The surface this nanobody covers on ferredoxin from Pyrobaculum islandicum is a mostly nonpolar patch, where alanines and a valine in helices lie beside loops bearing isoleucine, cysteine and proline. The structures and binding outcomes described here are all computed predictions, with no affinity measurements behind them.

Target sequence: MAELAKYERVVIDQDICISCGACVAACPYQALELDENGKSRLIWEKCKDDFSCVAVCPVKAISKASEATPEAKAKKGWYRFGKSLTPEEQKAFEEWKTKYGITAPPV

Starting binder sequence: EVQLVESGGGLVQPGRSLTLSCAASGFTSSDIFHGWYRQAPGKQRELVAAIYDTPPVYADSVKGRFTISRDNAKNSIYLQMNSLRPEDTALYYCAAYDFSYKPFYWGQGTQVTVSS

Backbone model:
Amino acid sequence: MAELAKYERVVIDQDICISCGACVAACPYQALELDENGKSRLIWEKCKDDFSCVAVCPVKAISKASEATPEAKAKKGWYRFGKSLTPEEQKAFEEWKTKYGITAPPV
Amino acid sequence: EVQLVESGGGLVQPGRSLTLSCAASGFTSSDIFHGWYRQAPGKQRELVAAIYDTPPVYADSVKGRFTISRDNAKNSIYLQMNSLRPEDTALYYCAAYDFSYKPFYWGQGTQVTVSS
Repeated sequence: MAELAKYERVVIDQDICISCGACVAACPYQALELDENGKSRLIWEKCKDDFSCVAVCPVKAISKASEATPEAKAKKGWYRFGKSLTPEEQKAFEEWKTKYGITAPPV
Repeated sequence: EVQLVESGGGLVQPGRSLTLSCAASGFTSSDIFHGWYRQAPGKQRELVAAIYDTPPVYADSVKGRFTISRDNAKNSIYLQMNSLRPEDTALYYCAAYDFSYKPFYWGQGTQVTVSS
């Protein structure tokens, strides 16, 4: 809904990620996880723009969505939904993709 | 020939403290991410604490109880573990990522067992 639409969130370049887990530990909203390959992955609806994950990433694999490269925004695998989205949440997601130029699909 | 050697593990009663030490050698730079990880039987390895170029990062389950520190003069990394609980029982690993050469290095691990 409108609350979910206000967050910028982050983009994760999994090719750069070293699987250290610092971002998972730092996020107070538990919006990050390690995927099956040990790479950082965003749980889209849980992110509330804390950005501790950006600060603690030792390889700078994680960027605010406004600062991420188009290449990173297009790669597959770096985000998913943790739940089924309502129609209002789906609208917020589509607006987010448009606003920040996100071309990658969710996992 | 990078080496990380953990020590300080053992069997302790709940509520007690332990200090884990990690002696690091063979690094040629100071641009190194250090982490303490733990793995309990049947569980995935998890980051417990990390130190690099920001304030230390801690897993939620250990915040306020564990403290990571680094002594560059001794090339050593420490994990002070206070108020230990049975769920802290695990094999604890020291790990390092050297940005000059880009591999993770791991110690052999030191066992911590918290039991009555």

Numbering runs sequentially along each chain and follows no antibody scheme. At the outset, binder Phe33 in CDR1 rests on target Cys20 and Pro58. In CDR2, Tyr52 meets target Pro58, and Val57 meets target Ala25, Ala26 and Val56. In CDR3, Tyr97 lies against target Ile18, Phe99 against target Pro58 and Val59, and Phe104 against target Ile18 and Cys20. From the framework, Tyr37 touches target Cys20 and hydrogen-bonds to its backbone, while Leu47 covers target Gly21 and Ala22.

Each variant is built from, and compared with, the best design so far, called the parent sequence. All edits are in the binder.

## Variant 1: I32K/H34E

The paired edit I32K/H34E is predicted to make the nanobody bind better. Neither CDR1 position keeps a steady contact with the target, before or after becoming charged. Between them, however, binder Phe33 now also reaches target Ala22, so the pair may act by adjusting how that ring sits. Neither edit can be credited separately, and both enter the parent sequence.

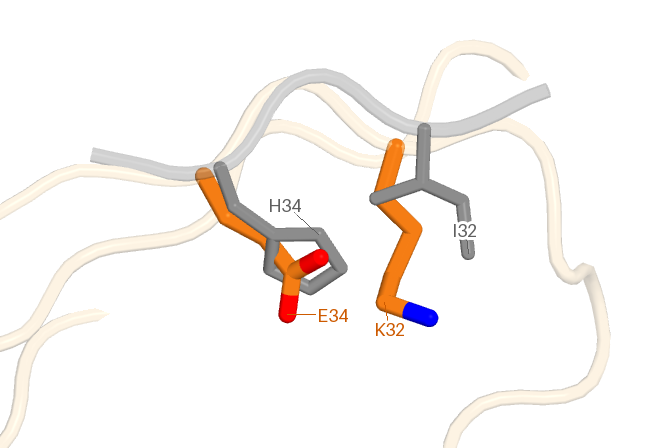
Close-up of I32K/H34E, with old side chains gray and new ones orange; target residues, blue in these close-ups, are too distant to appear here. Only one of the repeated predictions is pictured each time, with dashes for its possible hydrogen bonds; the discussion ignores those that don't recur across predictions.

## Variant 2: T54H

After T54H, predicted affinity falls. Binder Thr54 in CDR2 only grazes target Ala55 and Val56, whereas histidine rests on Val56 and hydrogen-bonds to its backbone. These contacts look like a gain and do not explain the result. Thr54 stays.

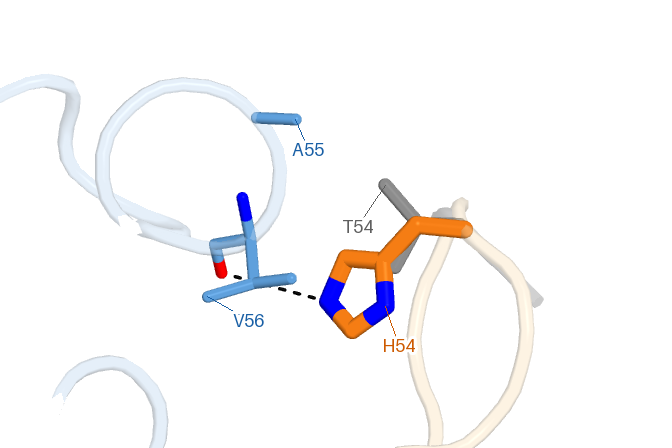
The T54H edit beside target Ala55 and Val56.

## Variant 3: F33W

In the F33W variant, modelled binding is weaker than in the parent sequence. Binder Phe33 touches target Cys20, Ala22 and Pro58, and tryptophan gives up Ala22. Binder Tyr52 also loses target Pro58, while contact with target Val59 passes from binder Phe99 to Tyr97. The larger ring probably fits this space less well and unsettles its neighbours, and the edit is dropped.

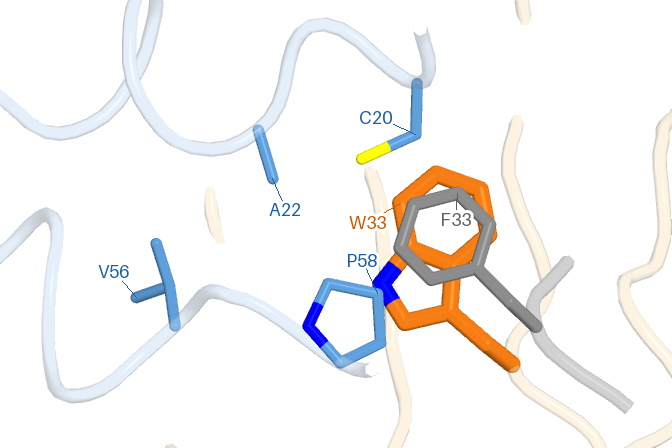
The F33W edit with target Cys20, Ala22, Val56 and Pro58.

## Variant 4: Y52D

The Y52D variant may well bind far less tightly than the parent sequence, according to the prediction. Binder Tyr52 lies against target Pro58, but with aspartate the complex has no reliably predicted arrangement. Aromatic faces pair well with proline rings, and a short, charged side chain is presumably a poor substitute. Tyr52 is retained.

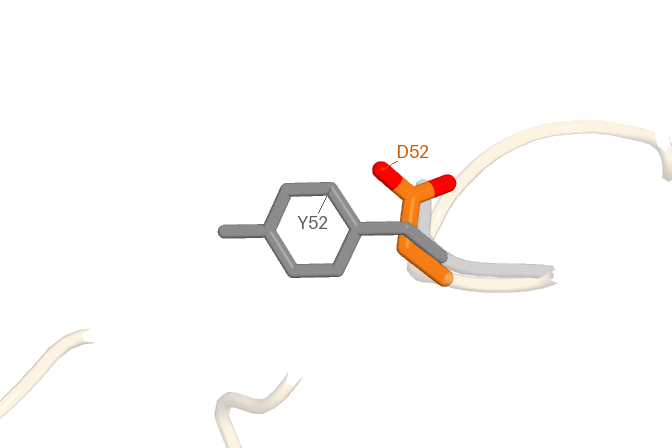
The Y52D edit, with the old binder laid onto the new pose and no target residue near enough to draw.

## Variant 5: Y52W

Y52W makes little difference to predicted binding. Tryptophan preserves the tyrosine's contact with target Pro58, extends to target Val56 and Cys57, and hydrogen-bonds to the Val56 backbone. Meanwhile binder Tyr97 replaces Phe99 against target Val59. An aromatic face on the proline seems to be what matters, with the extra contacts bringing no net benefit. The parent sequence keeps tyrosine.

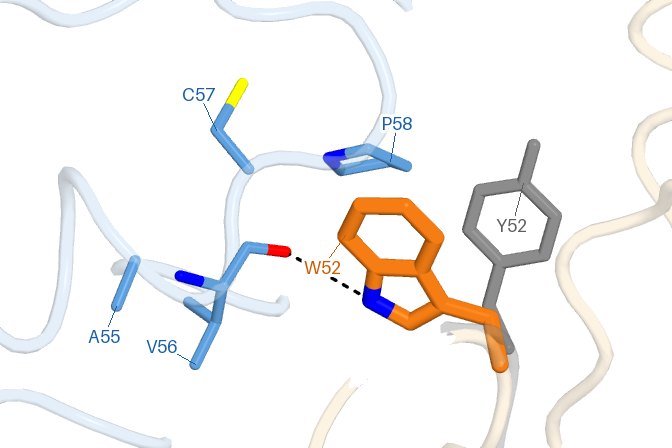
The Y52W edit with target Ala55, Val56, Cys57 and Pro58.

## Variant 6: Y52V

Computed affinity is reduced after Y52V. Valine merely brushes target Val56 and Pro58, and binder Phe33 loses touch with target Ala22. Together with the aspartate and tryptophan results, this suggests that position 52 needs the reach and flat surface of a ring, and that being nonpolar is not enough. The edit is set aside.

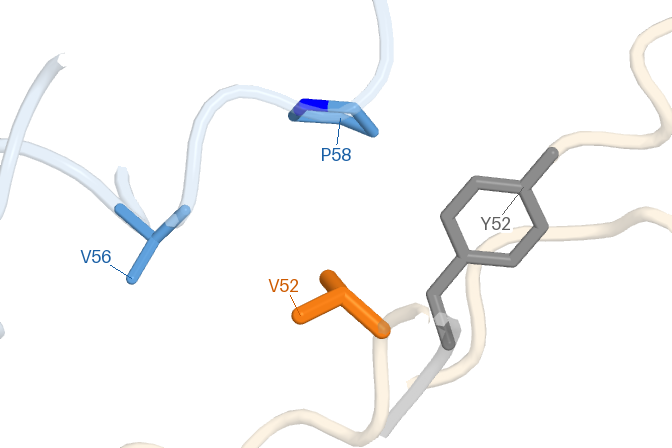
The Y52V edit near target Val56 and Pro58.

## Variant 7: F104W

With F104W, the predicted hold on the target is stronger than in the parent sequence. Binder Phe104 sits against target Ile18 and Cys20. Tryptophan stays on Cys20 and forms a hydrogen bond to the Ile18 backbone. Its ring NH is a donor that phenylalanine lacks, which plausibly explains the gain at this loop. F104W joins I32K/H34E in the parent sequence.

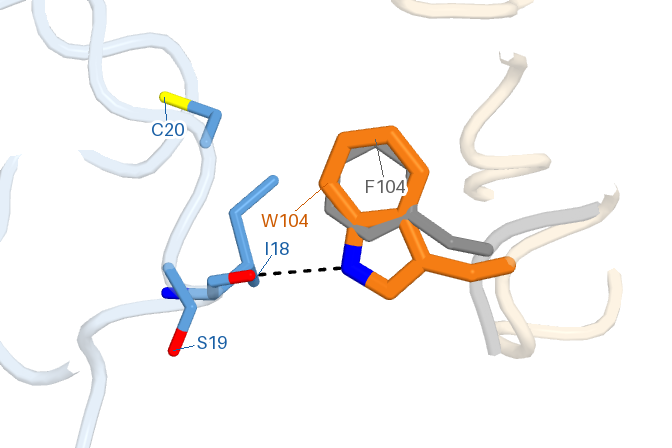
The F104W edit alongside target Ile18, Ser19 and Cys20.

## Variant 8: A59F

The A59F variant is expected to bind about as tightly as the parent sequence. Binder Ala59 in CDR2 hardly reaches target Ala25, and phenylalanine closes the gap. Covering that small helix side chain apparently adds little, and the edit is not carried forward.

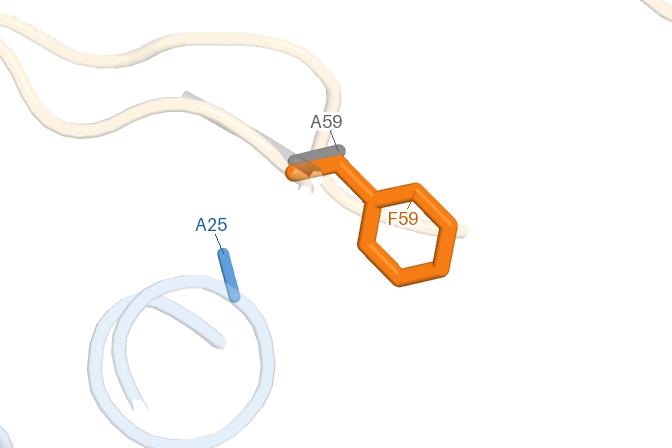
The A59F edit next to target Ala25.

## Variant 9: Y97R

Y97R is predicted to make the nanobody bind far worse. Arginine still lies against target Ile18, as tyrosine does, but binder Tyr37 loses its packing against target Cys20. A new hydrogen bond from binder Asp60 to target Gln30 evidently does not compensate. A flexible, charged side chain may suit this nonpolar spot poorly, even while it remains in contact. Tyr97 stays.

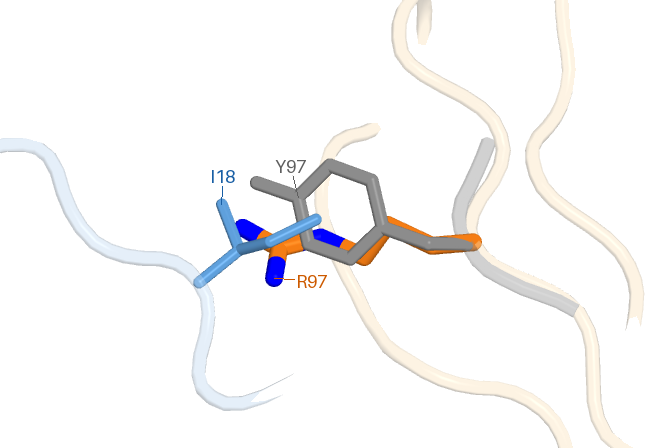
The Y97R edit beside target Ile18.

## Variant 10: F99W

Predicted affinity is essentially unchanged after F99W. Either ring covers target Pro58 and Val59. Elsewhere, binder Asp60 gains a hydrogen bond to target Gln30, and binder Leu47 comes away from target Ala22. Position 99 appears to have room for a larger aromatic without profiting from it, so the parent sequence keeps phenylalanine.

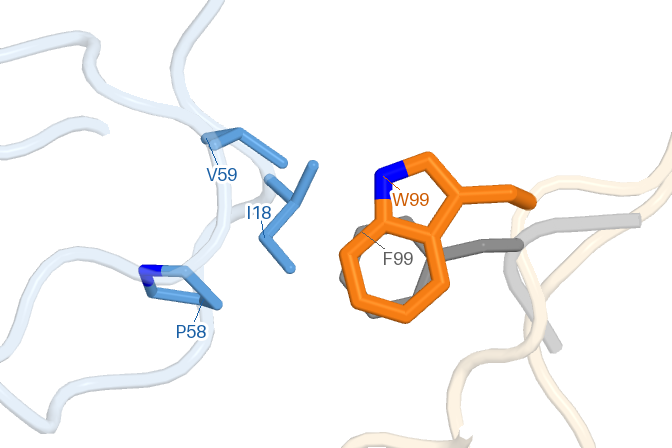
The F99W edit with target Ile18, Pro58 and Val59.

## Variant 11: V57Q

In the V57Q variant, computed binding is much weaker than in the parent sequence. Binder Val57 by now nestles against target Ala22 and Val56, whereas glutamine yields no trustworthy placement of the binder. Its longer, polar side chain is probably hard to accommodate against these nonpolar helix residues, although the uncertain structure cannot confirm this. Valine is kept.

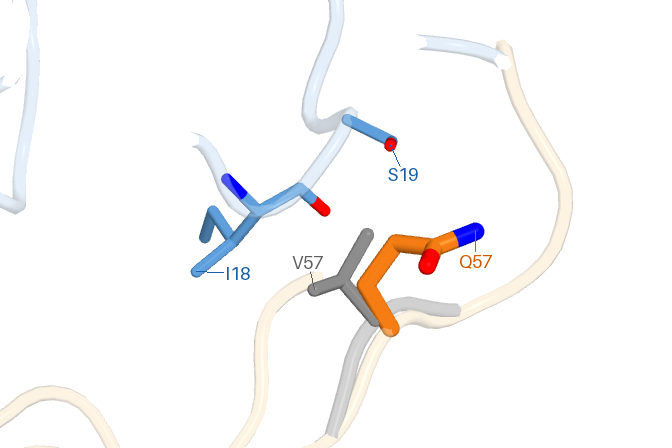
The V57Q edit, with the old binder laid onto the new pose and target Ile18 and Ser19 drawn.

## Variant 12: Y58I

By prediction, the Y58I variant may well bind as tightly as the parent sequence. Both side chains at this CDR2 position only skim target Ala25. Binder Leu47 and Ala59 settle onto that alanine, and binder Asp60 forms a backbone-to-backbone hydrogen bond with it. In exchange, binder Phe33 loses target Ala22 and binder Phe99 loses target Pro58. The shifts may cancel, and the edit is not adopted.

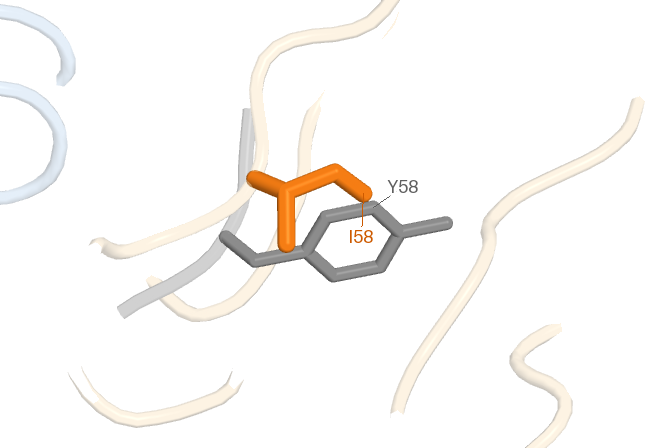
The Y58I edit, with no target residue close enough to show.

## Variant 13: F33E

F33E makes modelled binding far worse. The ring of binder Phe33 bridges target Cys20, Ala22 and Pro58, and with glutamate no dependable complex emerges. Replacing that ring with a charge likely removes packing and makes this surface costly to bury. Since tryptophan also fares worse, both size and nonpolar character seem to count. Phe33 remains.

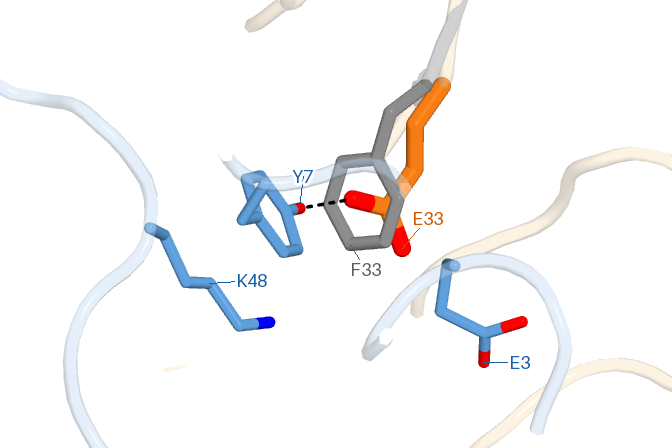
The F33E edit, with the old binder laid onto the new pose and target Glu3, Tyr7 and Lys48 drawn.

## Variant 14: Y52D

After Y52D, this time in a parent sequence carrying Trp104, predicted affinity drops sharply. The binder's ring against target Pro58 is removed, and once more the binding arrangement is uncertain. The gain at binder position 104 apparently cannot cover this loss, and Tyr52 stays.

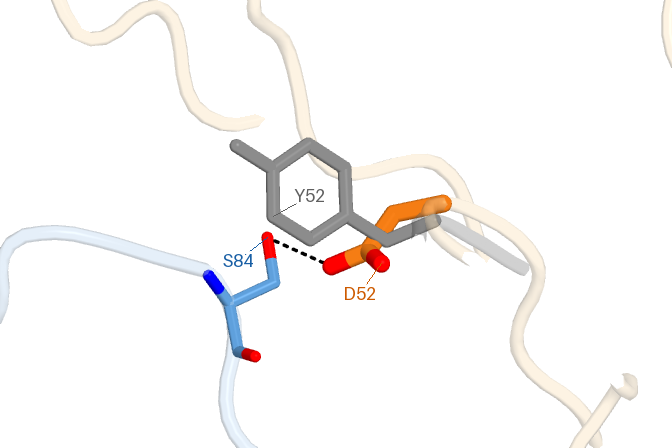
The Y52D edit, with the old binder laid onto the new pose and target Ser84 drawn.

## Variant 15: P56I

In the P56I variant, predicted binding is stronger than in the parent sequence. Neither proline nor isoleucine at this CDR2 position holds a lasting contact with the target. Nearby, binder Thr54 now presses against target Val56, while binder Phe99 leaves target Pro58. Proline restricts the backbone, so replacing it may let CDR2 settle more favorably. The edit is carried forward.

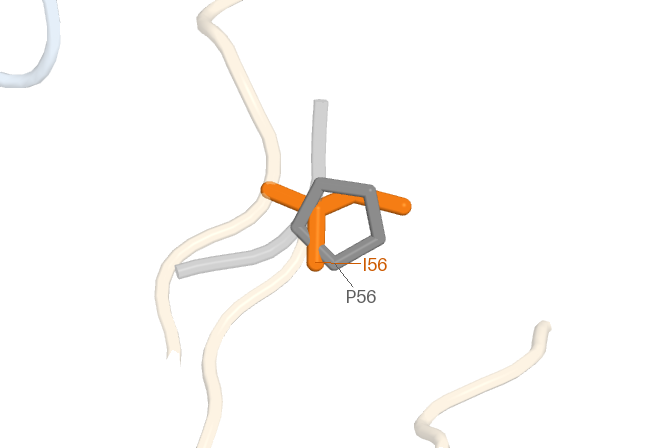
The P56I edit, with no target residue within drawing distance.

## The resulting design

The best design overall carries I32K/H34E/P56I/F104W. It is predicted to bind far better than the starting nanobody, and its interface is modelled with confidence.

Final binder sequence: EVQLVESGGGLVQPGRSLTLSCAASGFTSSDKFEGWYRQAPGKQRELVAAIYDTPIVYADSVKGRFTISRDNAKNSIYLQMNSLRPEDTALYYCAAYDFSYKPWYWGQGTQVTVSS

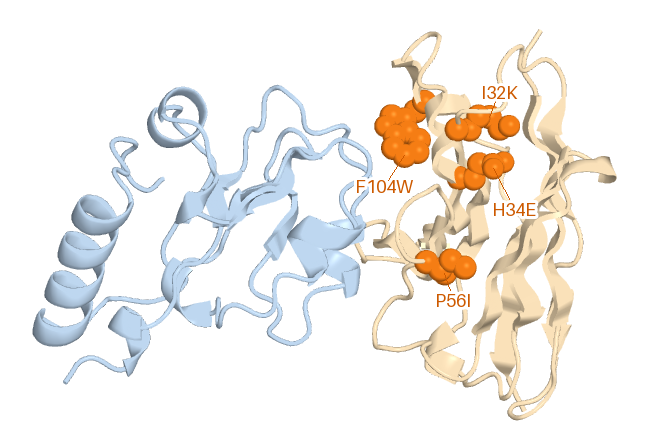
The whole final complex, with the target pale blue, the binder pale orange and the side chains changed by I32K/H34E/P56I/F104W as orange spheres.

## What this target wants

The predictions favor aromatic side chains over the target's nonpolar loops. Binder position 33 prefers phenylalanine against target Cys20, Ala22 and Pro58. Position 52 takes tyrosine or tryptophan against target Pro58, position 97 favors tyrosine over arginine on target Ile18, and position 99 accepts phenylalanine or tryptophan at target Val59. At position 104, tryptophan is favored, combining packing on target Ile18 and Cys20 with a hydrogen bond to the Ile18 backbone. Framework Tyr37 and Leu47 also line the interface, though no variant tests them.

Against the helices, the predictions favor compact residues. Binder Val57 covers target Ala22, Ala25 and Val56, binder Thr54 ends up hydrogen-bonded to the backbone of target Val56, and the untested binder Pro55 rests on target Ala55 and Val56. Positions next to the contact residues deserve attention too, since the binder's Lys32/Glu34 pair and Ile56 improve predicted binding without steadily touching the target.

The predictions argue most strongly against glutamate at binder position 33, aspartate at 52, glutamine at 57 and arginine at 97, all of which bring charged or polar groups to nonpolar surface. They also disfavor enlarging Phe33 or Thr54 and shrinking Tyr52, and they offer no clear reward for extra contact around target Ala25.